# Reshaping a nanobody against a Bacillus AMP-binding enzyme

The surface this nanobody covers, on an AMP-binding enzyme from Bacillus, combines a helix and a strand bearing glutamates with a loop rich in lysine and leucine.

Target: VKIRGFRIELGEIESRLEMHEDINETIVTVREDEESRPYICAYITANREISLDELKGFLGEKLPDYMIPAYFVKMDKLPLTKNGKVDRKALPEPDRSAGTEAQ

Starting nanobody: QVQLQESGGGLVQAGGSLRLSCAASGYTYSIVTMGWYRQAPGKEREFVAAITRLGSTAYADSVKGRFTISRDNAKNTVYLQMNSLKPEDTAVYYCAARRGSREDYDYWGQGTQVTVSS

All structures here, and all verdicts on binding, come from computation rather than measurement. Numbering is sequential along each chain, not an antibody scheme. Replacements are always in the nanobody, and each variant builds on the working design, the best one so far.

## 1. What do Y29→R, L54→R, R98→Q and E103→W do?

Predicted binding is much stronger, and this becomes the working design. In CDR3, E103 hardly reached the target, whereas W103 lies against target I27, V86, R88 and L91, plausibly burying greasy surface. Q98 shifts a backbone hydrogen bond from target G84 to V86.

In CDR1, R29 trades contact with target M19 for backbone bonds to E18 and H20. In CDR2, R54 keeps leucine's contacts and adds bonds to target N24, A46 and D76. No replacement can be credited alone.

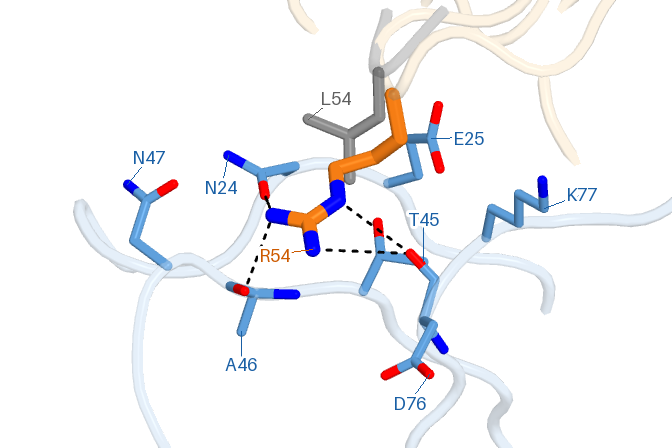
L54→R near target N24, E25 and D76, with the old side chain gray, the new one orange and target residues blue. Throughout, dashed lines are the polar contacts of just the one model drawn; the description keeps to bonds found in a majority of the models.

## 2. How do R53→Y, R54→Y and S56→N fare in CDR2?

They weaken predicted binding. Both tyrosines hydrogen-bond to target N24, but position 54 loses its bonds to target E25 and D76. N56 rests against target K77 instead of L80. The new polar contacts apparently fail to repay the losses.

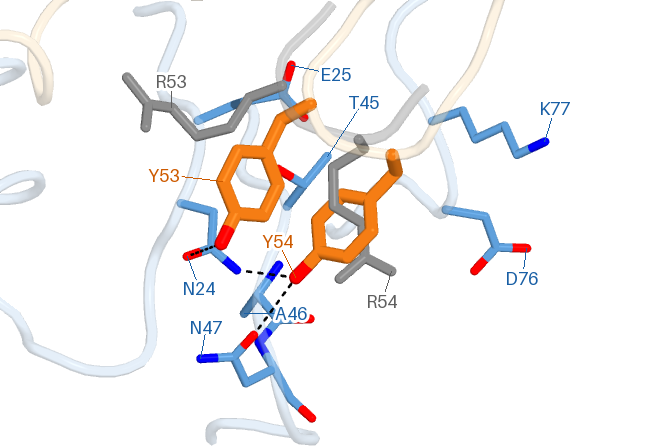
R53→Y and R54→Y beside target N24, E25 and N47.

## 3. What follows from S30→R, A50→Y, R54→I and A58→V?

Predicted binding is far weaker, with no reliable placement of the nanobody. A50 sat against target G84, where a tyrosine may not fit, though any of these replacements could contribute.

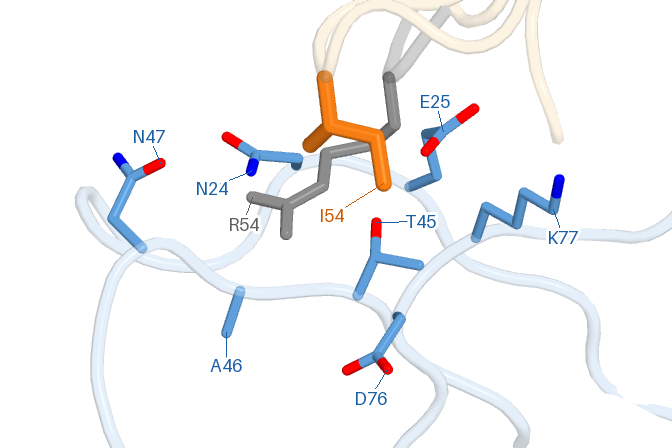
R54→I near target N24, E25 and T45.

## 4. What about R29→A, S30→N, G100→K and W103→K?

Predicted binding falls sharply, and the complex becomes uncertain. Alanine cannot reproduce R29's side-chain bonds, and K103 would bring a charge to the largely nonpolar target patch that tryptophan covered.

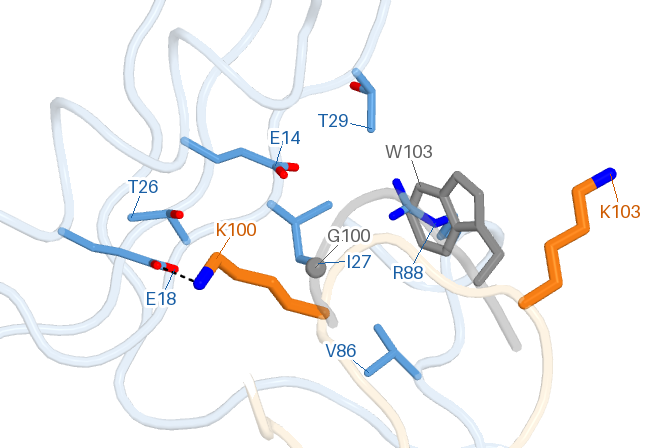
G100→K and W103→K near target E14, I27 and R88.

## 5. Where do V32→T, Q98→V and W103→T lead?

They lead to much weaker predicted binding. T32, like valine, only brushes the target. V98 loses the bond to target V86, and T103 merely grazes V86 and R88, suggesting that these short side chains leave CDR3 poorly anchored.

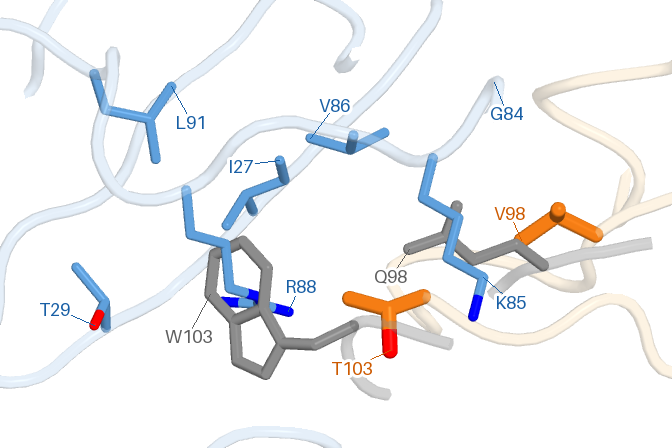
W103→T and Q98→V near target I27, V86 and L91.

## 6. How does the interface take Y27→K, Q98→F and G100→W?

Predicted binding is far weaker. W100 gains contact with target E14, I27 and V86, but neighboring S101 loses its bonds to E14. K27 gives up tyrosine's bond to target E18, and F98 leans on target K85 instead of bonding to V86. Added bulk seems a poor exchange for these hydrogen bonds.

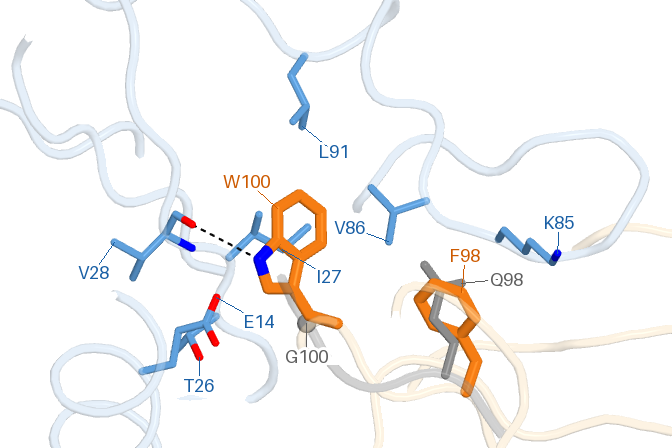
G100→W and Q98→F near target E14, I27 and K85.

## 7. What happens with R54→T, G100→T and Y105→N?

Predicted binding weakens. T54 bonds to target E25 but no longer to N24, A46 or D76, while T100 gains bonds to target T26 and R88. N105 loses the tyrosine's hold on target G84 and K85, perhaps because it is too short.

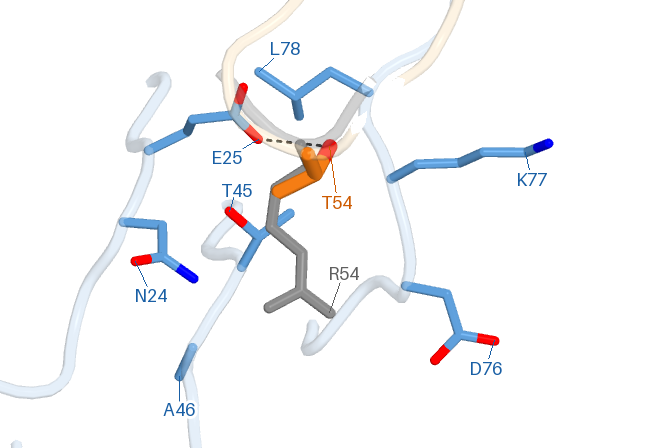
R54→T beside target E25 and T45.

## 8. What comes of R29→E, G100→I, S101→P and Y105→Q?

Predicted binding drops steeply, leaving no dependable model of the complex. Proline lacks both the hydroxyl and the backbone NH with which serine can bond to target E14. E29 would also put a negative charge near target E18.

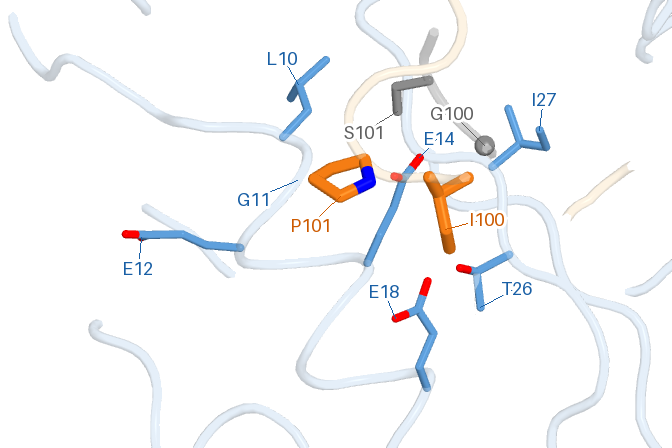
G100→I and S101→P near target E14 and I27, with the variant laid onto the earlier design's pose.

## 9. What is the effect of R29→Y, R54→G, S101→G and W103→E?

The result is far weaker predicted binding. Y29 returns to target M19, and E103 abandons the patch around target I27. The glycines keep backbone bonds, G54 to target E25 and G101 to target E14, but all their predecessors' side-chain contacts disappear.

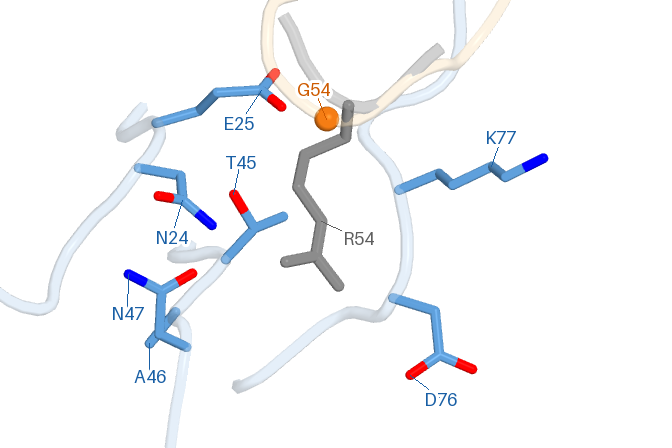
R54→G near target N24, E25 and D76.

## 10. And R29→Y and W103→E with R54→S?

Predicted binding is weaker than the working design's, though less so than in variant 9. Positions 29 and 103 again lose their backbone bonds and nonpolar contact, respectively. Here S54 bonds to target E25 and S101 remains, so either serine may soften the fall.

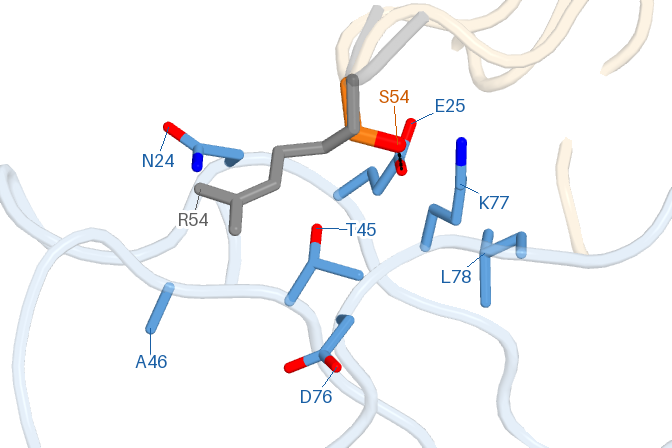
R54→S beside target N24 and E25.

## 11. How much do Y27→F, T57→V and S101→A matter?

Predicted binding is weaker with this loss of hydroxyls. F27 loses the bond to target E18, and A101 leaves target E14 for I27 and V86. Position 57 only skims target L80 either way, so the lost glutamate bonds are the likelier cause.

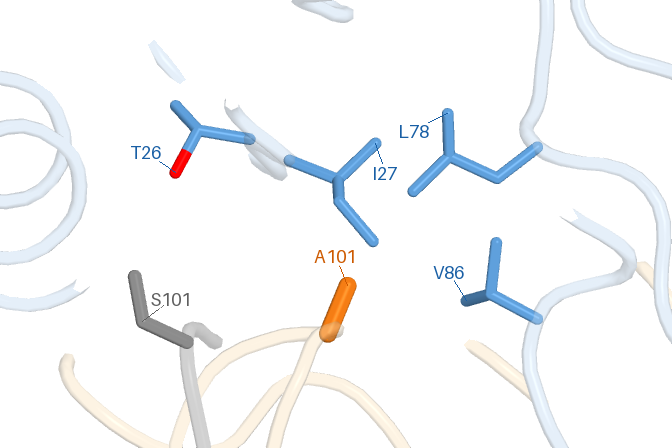
S101→A near target I27 and V86, with the old binder laid onto the new pose.

## 12. What do Y27→S, R54→W, Y59→F and Y105→T bring?

They bring much weaker predicted binding and no trustworthy binding position. Serine and threonine retain hydroxyls, but probably lack tyrosine's reach toward target E18 and G84, respectively.

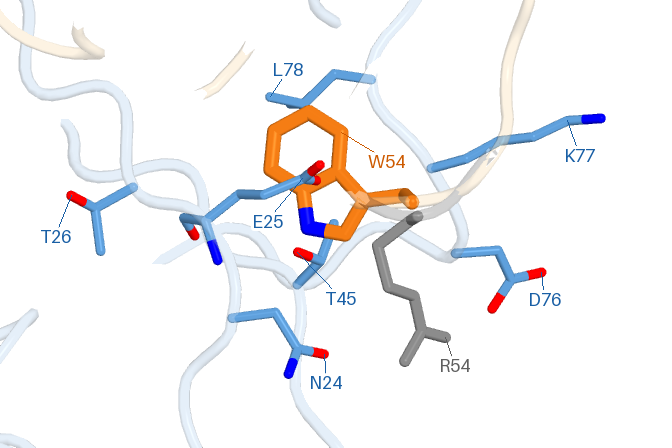
R54→W near target N24 and E25, with the variant laid onto the earlier design's pose.

## 13. How do S30→R, T52→G, T57→W and G100→Y play out?

Predicted binding is far weaker, and the nanobody's placement is unresolved. Glycine removes the side chain that met target L80. The other replacements enlarge residues that only grazed the target, so crowding is possible.

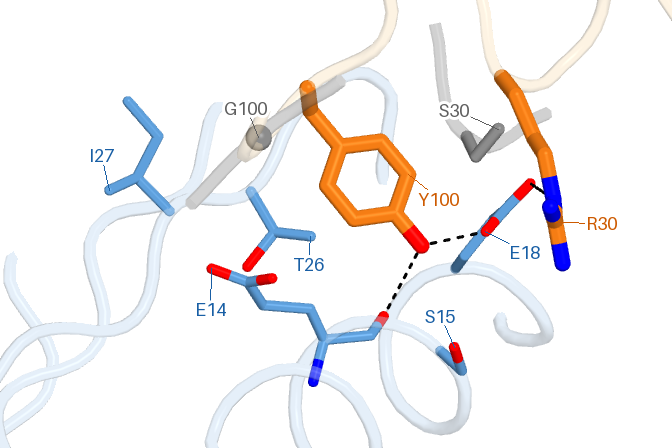
G100→Y and S30→R near target E14, E18 and I27.

## 14. What changes with R29→N, G100→H and D104→Y?

Predicted binding weakens greatly, without a convincing complex to inspect. Tyrosine cannot form D104's salt bridge to target K85, and asparagine has less reach than R29. Histidine adds a ring near target E14 and I27.

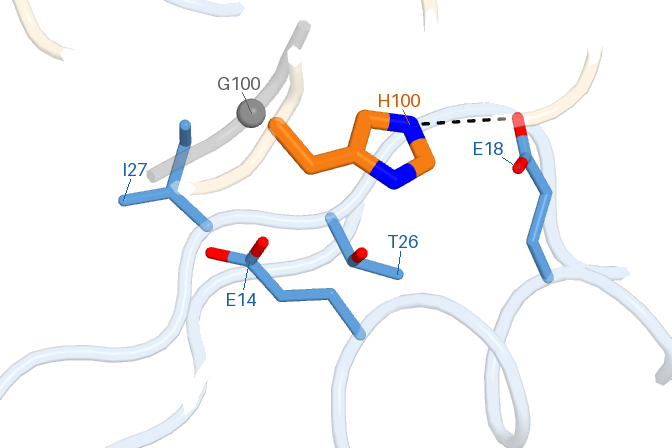
G100→H near target E14, T26 and I27.

## 15. What results from T33→W, Q98→Y and W103→I?

Predicted binding is much weaker, and the docking is uncertain. I103 stays nonpolar but offers less surface than tryptophan, while W33 and Y98 might crowd the target loop around V86.

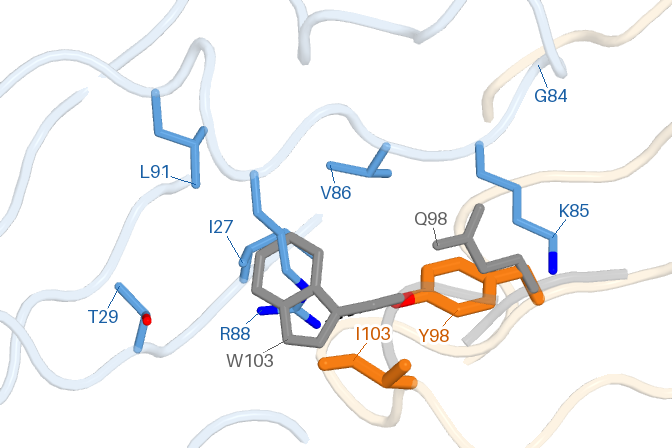
W103→I and Q98→Y near target I27, V86 and L91.

## 16. What is the verdict on T33→V, R54→E and A58→V?

Predicted binding is stronger, making this the new working design. V58 touches target K82 as well as alanine's partner L80, while V33, like threonine, stays marginal. E54 keeps only the backbone bond to target E25, so arginine's extra contacts appear dispensable.

Elsewhere, R29 now bonds to the backbone of target N24 rather than H20, V32 meets target L78, and S56 loses its contacts. Better nonpolar fit may help, but the contacts do not fully explain the gain.

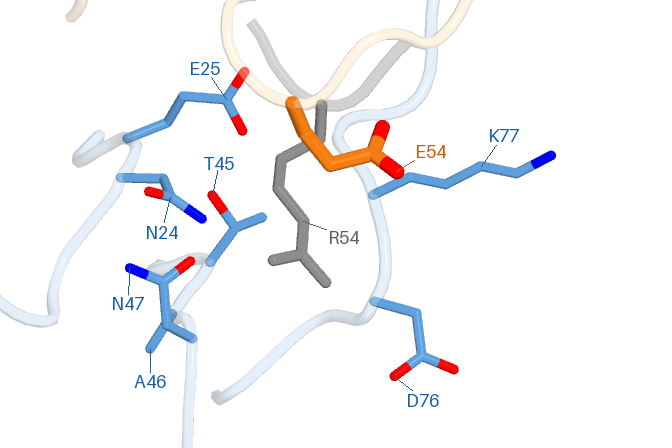
R54→E near target N24, E25 and K77.

## 17. Where do R29→L, E54→G, Q98→R and R102→L leave things?

Predicted binding is far weaker than the new working design's, with no credible placement. Leucine cannot make R29's bonds to the target backbone, and R98 may not reproduce glutamine's fit at target V86. R102 had no lasting contact to lose.

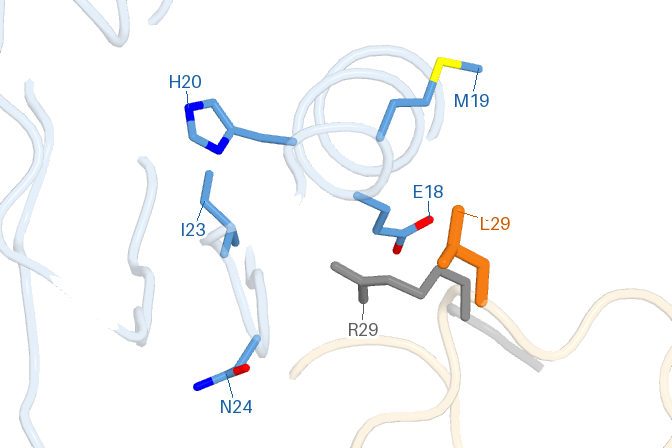
R29→L near target E18, I23 and N24, with the variant laid onto the earlier design's pose.

## 18. What do R29→N, E54→N and D104→W add up to?

They add up to much weaker predicted binding. N54 gains bonds to target N24 and D76, but N29 only brushes target E18, and W104 forfeits the salt bridge to target K85. Those losses probably outweigh the gains.

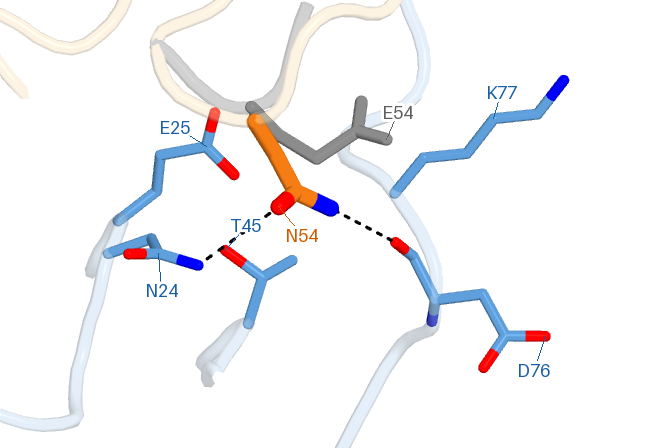
E54→N beside target N24, E25 and D76.

## What this target wants

The best design is variant 16, carrying Y29→R, T33→V, L54→E, A58→V, R98→Q and E103→W. Its predicted binding is much stronger than the starting nanobody's, with moderate confidence in the modelled interface.

Final nanobody: QVQLQESGGGLVQAGGSLRLSCAASGYTRSIVVMGWYRQAPGKEREFVAAITREGSTVYADSVKGRFTISRDNAKNTVYLQMNSLKPEDTAVYYCAAQRGSRWDYDYWGQGTQVTVSS

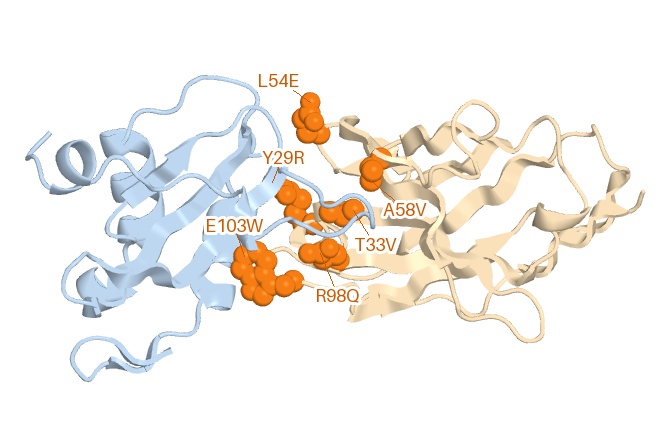
The final complex, target pale blue and nanobody pale orange, with side chains that differ from the start as orange spheres.

Replacements came in groups, so individual preferences are inferences. The predictions favor a broad aromatic at nanobody position 103, covering target I27, V86 and L91, and long hydrogen-bond donors at 29 and 98 to reach exposed target backbone. They favor keeping the hydroxyls of Y27 and S101 for target E18 and E14, the acid of D104 for target K85, and the ring of Y105 against target G84 and K85.

Along the target's L80–G84 loop, the favored design uses the framework's Y37 and F47 alongside compact A50, T52 and V58. Position 54 accepts either charge, with a backbone bond to target E25 in both cases.

The predictions argue against shrinking 29, 103 or 105, or removing the groups that bond to target E14, E18 and K85. They also favor leaving G100 alone, since every variant that enlarges it has weaker predicted binding, even when it gains contacts.